User: The target is an ArsR family transcriptional regulator from Hyphomicrobiales.

Target sequence: MSFASRLEEEARLVILRVLAEQPDLRVNSSMLRDELDALWGINRTRDWLHVQLGWLAEMGAITVQDVATVKIATLTARGLDHVERRIVLPGVKRPSPPEA

Starting antibody Fv, numbered sequentially along each chain: VH: EVQLVESGGGLVQPGGSLRLSCAASGFTFSTAYMNWVRQAPGKGLEWVGEIGSNKKVTTTHYAESVKGRFTISRDDSKNSLYLQMNSLKTEDTAVYYCARHDFYKDEDDYYSGGFDPWGQGTTVTVSS VL: DIVMTQTPLSLSVTPGQPASISCKSSQSLVDSDGYTFLNWVLQKPGQSPQRLIYEASTRASGVPDRFSGSGSGTDFTLKISRVEAEDVGVYYCMQDFLFKTFGQGTKLEIK

Predicted structure:
Amino acid sequence: MSFASRLEEEARLVILRVLAEQPDLRVNSSMLRDELDALWGINRTRDWLHVQLGWLAEMGAITVQDVATVKIATLTARGLDHVERRIVLPGVKRPSPPEA
Amino acid sequence: EVQLVESGGGLVQPGGSLRLSCAASGFTFSTAYMNWVRQAPGKGLEWVGEIGSNKKVTTTHYAESVKGRFTISRDDSKNSLYLQMNSLKTEDTAVYYCARHDFYKDEDDYYSGGFDPWGQGTTVTVSS
Amino acid sequence: DIVMTQTPLSLSVTPGQPASISCKSSQSLVDSDGYTFLNWVLQKPGQSPQRLIYEASTRASGVPDRFSGSGSGTDFTLKISRVEAEDVGVYYCMQDFLFKTFGQGTKLEIK
């Protein structure tokens, strides 16, 4: 698999994890981009992030609301179930098992 | 024993409504991803839709042929899956099956195991 | 939407002879971790569908080892090494990469 494909699938998992940590399961795309860069070392444009959000929405892992120039992503039960290792979402990196 | 049993099929006129039920037993229903699949007389299998777990924002997804007319719901306290069919058309005539999307863990990985089990089906006939 | 195309749509086989069914998807069913989201389903006459193979090549419990699945990417094959009378029915491939889509089905009959 190419590095670019693995990076996209990893970023998709990170996006779902960041959303899962929020009280209301939602974050705007500008804050998501900052989080990916600052804490996960994934430095990509907001347009690139919007492509990943579109992919996750097509798979039913999130919902997306357009607000002015940003997008607001909200985690669905389907996205959360992947993060918590209850289902498999193709094209999203599988989360590691909990450490002992 | 893992089992699914559909009910509620019957004869209905075009434009009418019908609600199908699927009773589940032998597995943890509340976390299971459930599907409806239909088969018109003499035809192949056609996926109708999916409902996910009842956590947070429960997800439903539908085939284009039924979107806007059919609604999948679940009642975890009754281990039951439902299909509400509105604005029925003659092309909705089919045997309707419920099926569980089986996800399983092997060692440290999770896998998709396809559909297991399938119910025995309930027949819906849409005719004048 | 992922389109699944099966060939042949009908197959007539002498008992004891092999059979092969092809299934092609309109896009790859393999993710970057190498997992494949392709299933085979059998519907015997007068019965509901039953799981036959999942993850392209893993036989479901109780499925005889004369059934084998193979393939990757967009091209998949189901083989029956020695067809028996009980194998009659309709075989469907199904993708579960992007929700679900079935192939048209392949009817297997005994000559």

Reply: Every structure, gain, loss and neutral result here is computed, not measured.

User: The first step is heavy-chain K56R in CDR-H2, where Lys56 only grazes target Leu80. Is that favourable for binding?

Reply: No, it is predicted to be unfavourable. The arginine rests against target Leu25 instead and keeps the positive charge, so the contacts leave the decline unexplained.

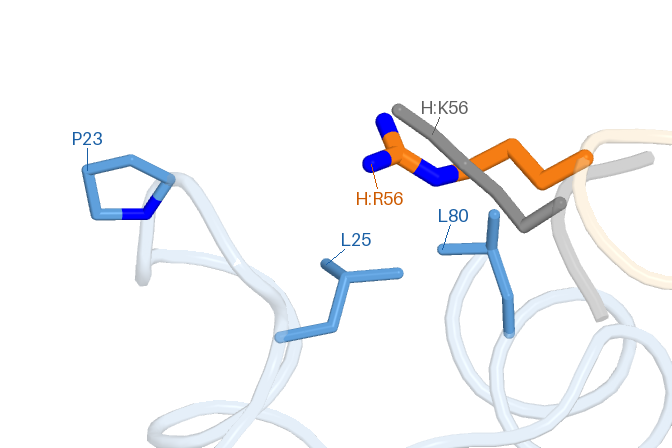
Heavy-chain K56R, with the old side chain gray, the new one orange, and target Pro23, Leu25 and Leu80 blue. These views use one predicted model apiece and draw its polar contacts as dashes; the text counts only contacts that most of the models share.

User: Light-chain Asp31 in CDR-L1 forms a salt bridge with target Arg94. Would you expect D31S to loosen the binder's hold?

Reply: Yes, the predicted hold loosens greatly. No reliable pose emerges, probably because a neutral serine cannot replace the charge pairing.

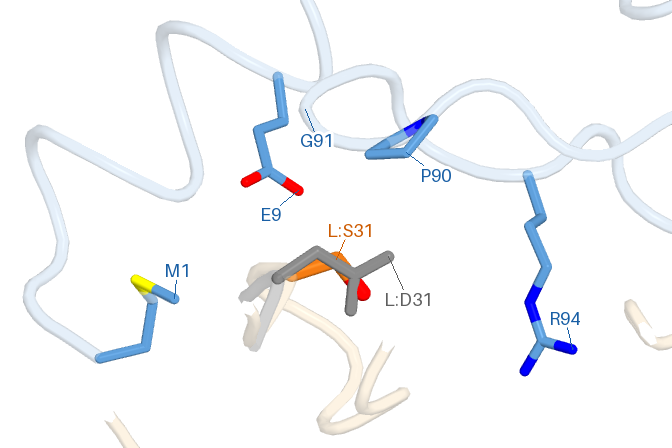
Light-chain D31S with target Glu9, Pro90 and Arg94.

User: In the same loop, light-chain Asp33 sits near the like charge of target Glu9. Does D33H improve binding, or is it a liability?

Reply: It's a predicted liability. Histidine lies against target Arg94. An acid near that arginine may be worth more than relief from repulsion.

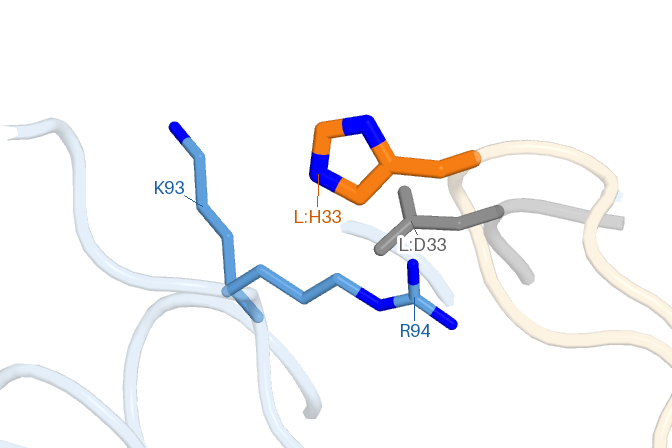
Light-chain D33H with target Lys93 and Arg94.

User: Heavy-chain Tyr33 in CDR-H1 nestles against target Arg78, Asp81 and Ile87, hydrogen-bonding to the aspartate. Is Y33F expected to increase affinity?

Reply: No, a large decrease is expected, and the binder's placement becomes uncertain. Phenylalanine lacks only the hydroxyl, which suggests that the hydrogen bond is central.

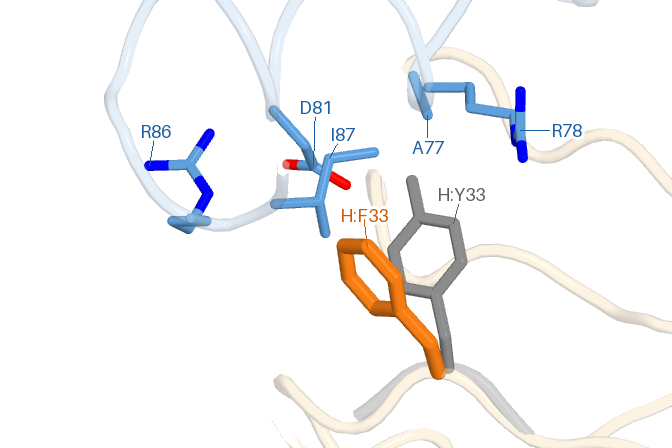
Heavy-chain Y33F laid onto the earlier design's pose, with target Arg78, Asp81 and Ile87.

User: Light-chain Leu98 in CDR-L3 touches target Glu58 and Met59. Would L98K make a stronger or weaker binder?

Reply: Stronger, as modelled, and it becomes the best design so far. Lysine keeps the contact with target Met59 and forms a salt bridge with Glu58. Its hydrocarbon stem probably stands in for leucine while its charged tip complements the acid.

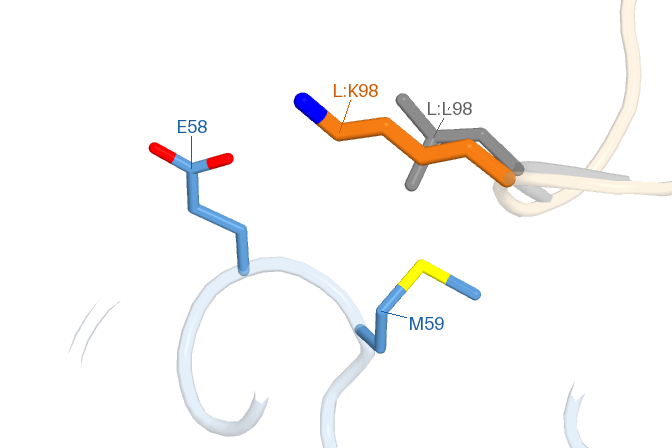
Light-chain L98K with target Glu58 and Met59.

User: With L98K carried forward, is neighbouring light-chain F99M favourable? Phe99 rests on target Met59 and Arg78.

Reply: No, the prediction is unfavourable. Methionine merely brushes target Glu58, although light-chain Lys98 gains packing there and heavy-chain Lys56 meets target Leu25. A flexible chain probably covers this patch less well than a flat ring.

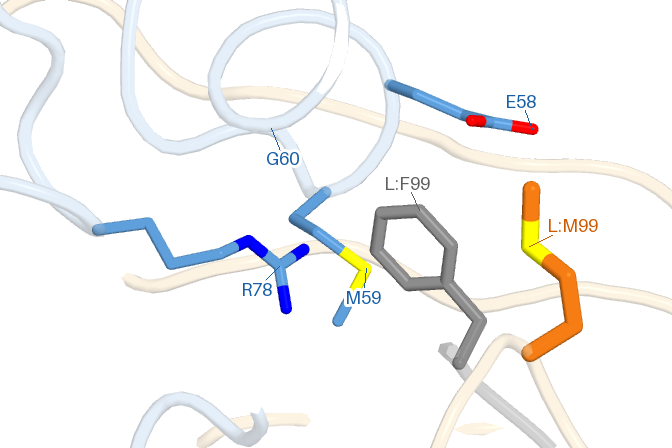
Light-chain F99M with target Glu58, Met59 and Arg78.

User: Would heavy-chain Y33N loosen the hold, replacing the tyrosine that contacts target Arg78, Asp81 and Ile87?

Reply: Yes, the computed hold is far looser. The binder adopts a different pose, with asparagine hydrogen-bonding to the backbone of target Glu84. Polarity apparently cannot compensate for losing the ring and its reach.

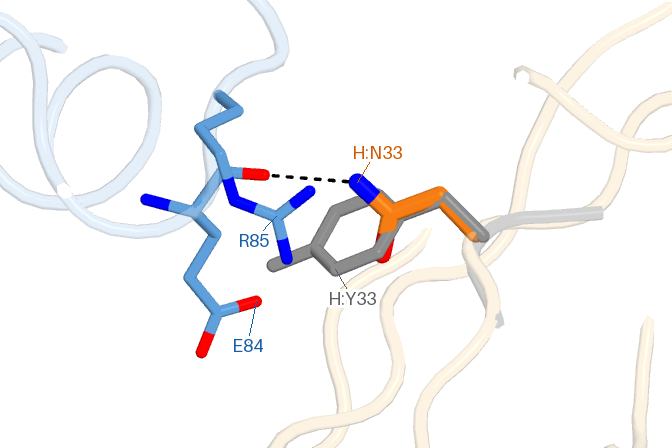
Heavy-chain Y33N with target Glu84 and Arg85, the old binder laid onto the new pose.

User: Heavy-chain Glu50 in CDR-H2 makes a salt bridge with target Arg78. Is E50A an improvement or a liability?

Reply: It's predicted to be a severe liability. There is no dependable pose, plausibly because alanine leaves a gap and deprives the arginine of its countercharge.

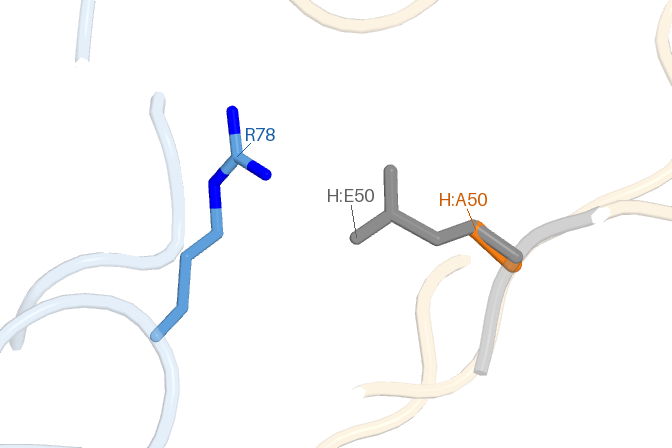
Heavy-chain E50A with target Arg78.

User: Light-chain Phe37 in CDR-L1 sits against target Val88 and Pro90. Should F37W increase affinity?

Reply: No, a decrease is expected. Tryptophan keeps both contacts, but heavy-chain Tyr110 loses its packing against target Ile87 and Val88 while gaining a hydrogen bond to the Arg85 backbone. The larger ring may crowd CDR-H3.

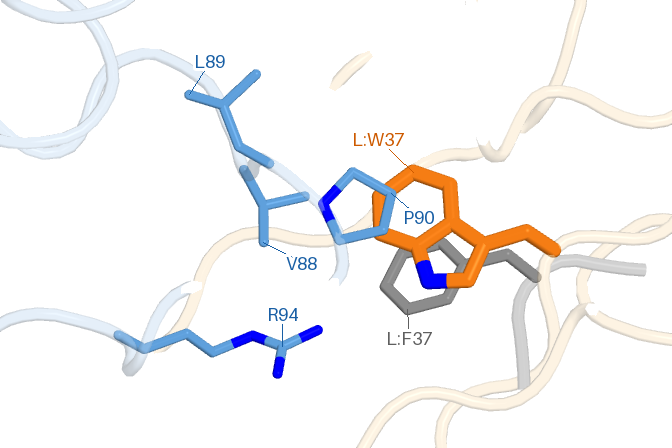
Light-chain F37W with target Val88 and Pro90.

User: Heavy-chain Y33V puts valine where tyrosine meets target Arg78, Asp81 and Ile87. Is the result stronger or weaker?

Reply: Far weaker in the prediction, with no trustworthy pose. Taken with phenylalanine and asparagine, valine suggests that this site needs the ring and hydroxyl together.

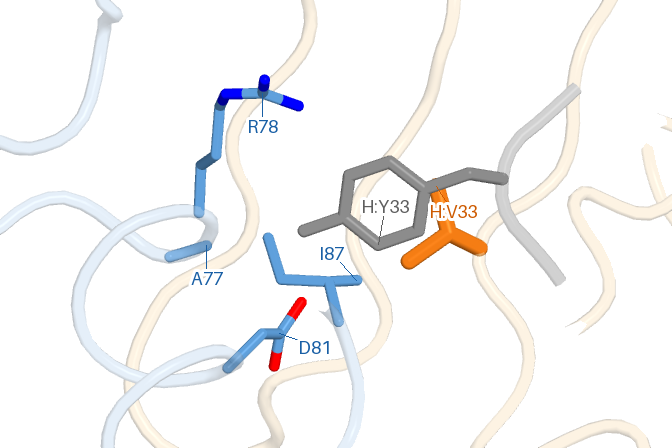
Heavy-chain Y33V with target Arg78, Asp81 and Ile87.

User: Light-chain Phe97 in CDR-L3 contacts target Trp55 and Pro90. Is F97L a favourable substitution?

Reply: No, it is modelled as highly unfavourable. Leucine retains target Pro90 but loses Trp55, and light-chain Phe99 comes away from target Met59 and Arg78. New contacts elsewhere, including light-chain Asp33 with target Arg94, do not compensate. The ring may brace its loop as well as cover the target.

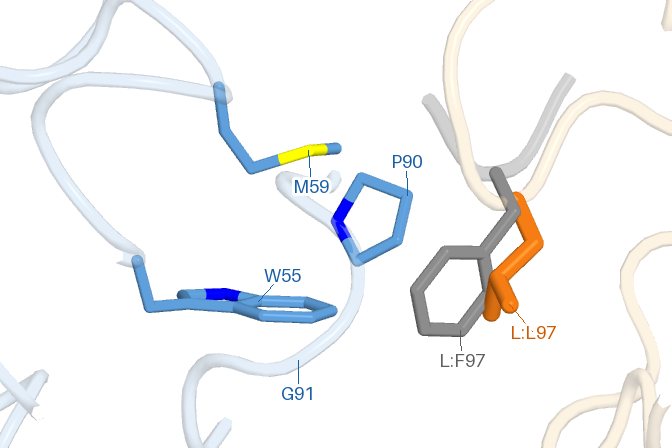
Light-chain F97L with target Trp55, Met59 and Pro90.

User: In the best design so far, light-chain Asp31 pairs with target Arg94 but also lies near the negative Glu9. Would D31I loosen the hold?

Reply: Yes, a much looser hold is predicted. Isoleucine leans on target Pro90, while light-chain Ser32 loses packing with target Glu9 and light-chain Asp33 loses a salt bridge to target Lys93. As with serine, the missing charge is the likely cause.

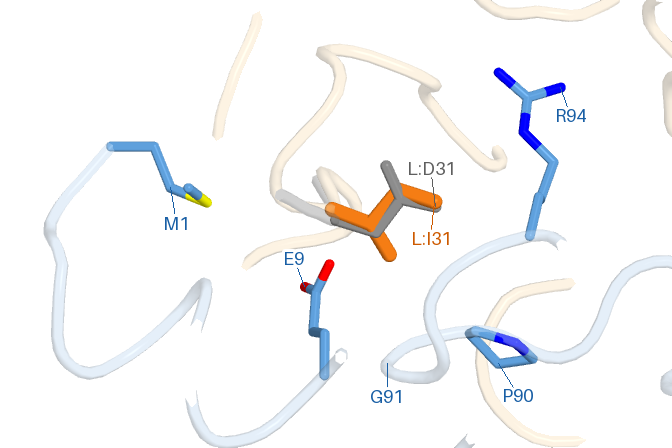
Light-chain D31I with target Glu9, Pro90 and Arg94.

User: Heavy-chain Ser53 in CDR-H2 hydrogen-bonds to target Asp81. Does S53W improve binding, or is it a liability?

Reply: It's a liability, as computed. Tryptophan lies against target Asp81 and Arg86 without that hydrogen bond. Covering a carboxylate with a bulky ring may cost more than the packing returns.

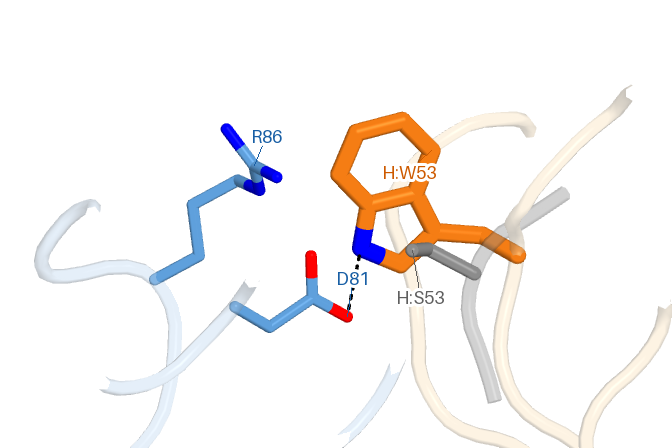
Heavy-chain S53W with target Asp81 and Arg86.

User: Adjacent heavy-chain Gly52 has no consistent target contact. Is G52A expected to increase affinity?

Reply: Yes, an increase is expected, making this the best design so far. Alanine only skims target Ala77, but heavy-chain Val57 now packs there, and heavy-chain Asn54 takes over from Ser53 in hydrogen-bonding to target Asp81. Heavy-chain Lys55 no longer sits near the like charge of target Arg86, though heavy-chain Tyr110 loses target Val88. Replacing flexible glycine may settle CDR-H2 into a better shape.

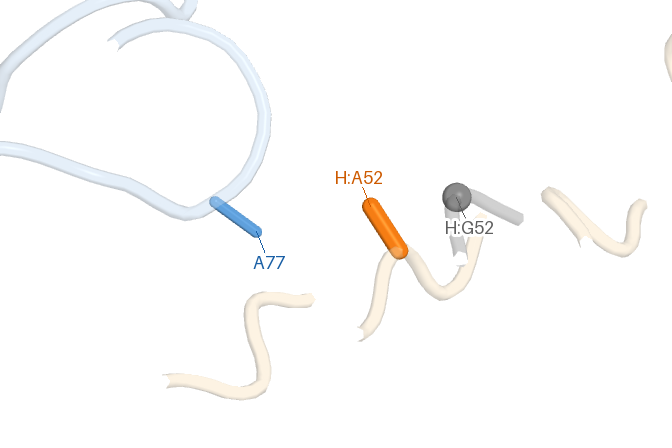
Heavy-chain G52A with target Ala77.

User: Keeping G52A, is light-chain K100F in CDR-L3 favourable? Lys100 sits close to the positive target Arg78.

Reply: Yes, it is predicted to be favourable and joins the best design so far. Phenylalanine hardly reaches the arginine, and heavy-chain Tyr33 gains a hydrogen bond to the backbone of target Ala77. The benefit probably owes more to removing repulsion than to new packing.

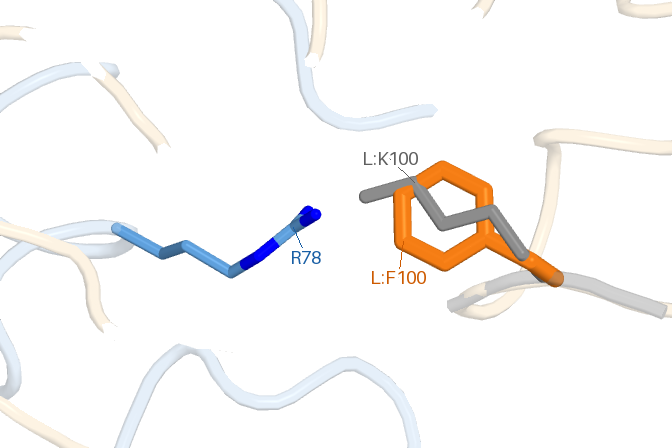
Light-chain K100F with target Arg78.

User: Heavy-chain His101 in CDR-H3 makes only glancing contact with target Arg78. Would H101D loosen the hold?

Reply: No, the predicted hold is about the same, so this step is not kept. Aspartate forms a salt bridge with target Arg78, and heavy-chain Asp109 gains one with target Arg85. However, heavy-chain Tyr33 loses its bond to target Ala77 and its packing against Asp81, while heavy-chain Phe103 loses target Val88. The gains and losses may cancel.

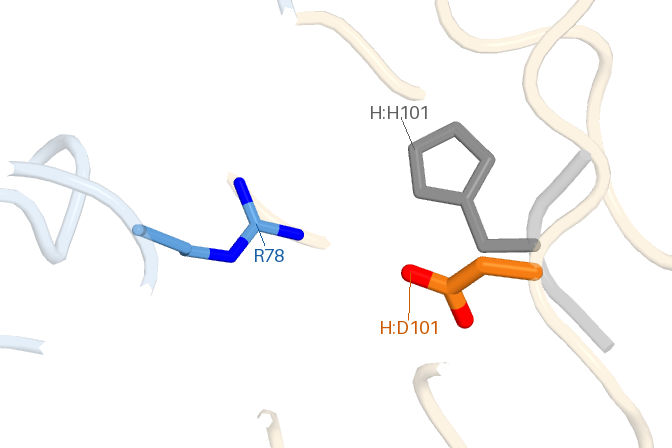
Heavy-chain H101D with target Arg78.

User: Which design is best overall?

Reply: The one combining heavy-chain G52A with light-chain L98K and K100F. It is predicted to bind far better than the start, with a confidently modelled interface.

Its sequence: VH: EVQLVESGGGLVQPGGSLRLSCAASGFTFSTAYMNWVRQAPGKGLEWVGEIASNKKVTTTHYAESVKGRFTISRDDSKNSLYLQMNSLKTEDTAVYYCARHDFYKDEDDYYSGGFDPWGQGTTVTVSS VL: DIVMTQTPLSLSVTPGQPASISCKSSQSLVDSDGYTFLNWVLQKPGQSPQRLIYEASTRASGVPDRFSGSGSGTDFTLKISRVEAEDVGVYYCMQDFKFFTFGQGTKLEIK

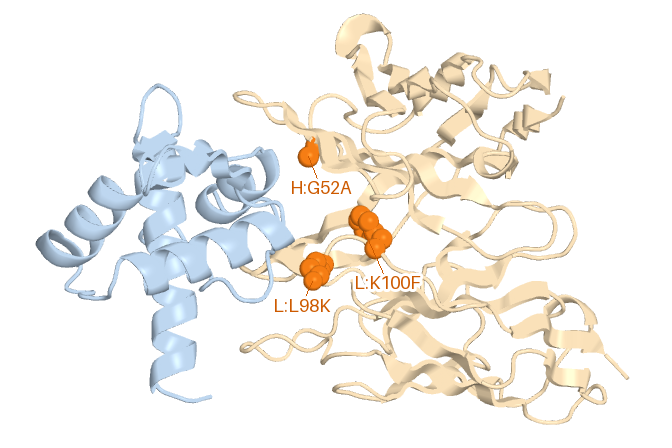
The final complex, with the target pale blue, the binder pale orange and the side chains that differ from the start as orange spheres.

User: What does this target want from a binder?

Reply: The predictions favour complementary charges: acids at heavy-chain 50 and light-chain 31 for target Arg78 and Arg94, another at light-chain 33, and lysine at light-chain 98 for target Glu58. They favour tyrosine at heavy-chain 33, bonded to target Asp81, and phenylalanines at light-chain 37, 97 and 99 across target Val88, Pro90 and Met59. Alanine suits heavy-chain 52, probably by shaping its loop, and uncharged phenylalanine suits light-chain 100.

They argue against a positive charge beside target Arg78, trimming those aromatic rings, tryptophan at light-chain 37 or heavy-chain 53, and arginine at heavy-chain 56. Even an extra salt bridge may bring no predicted gain if it disturbs neighbouring contacts.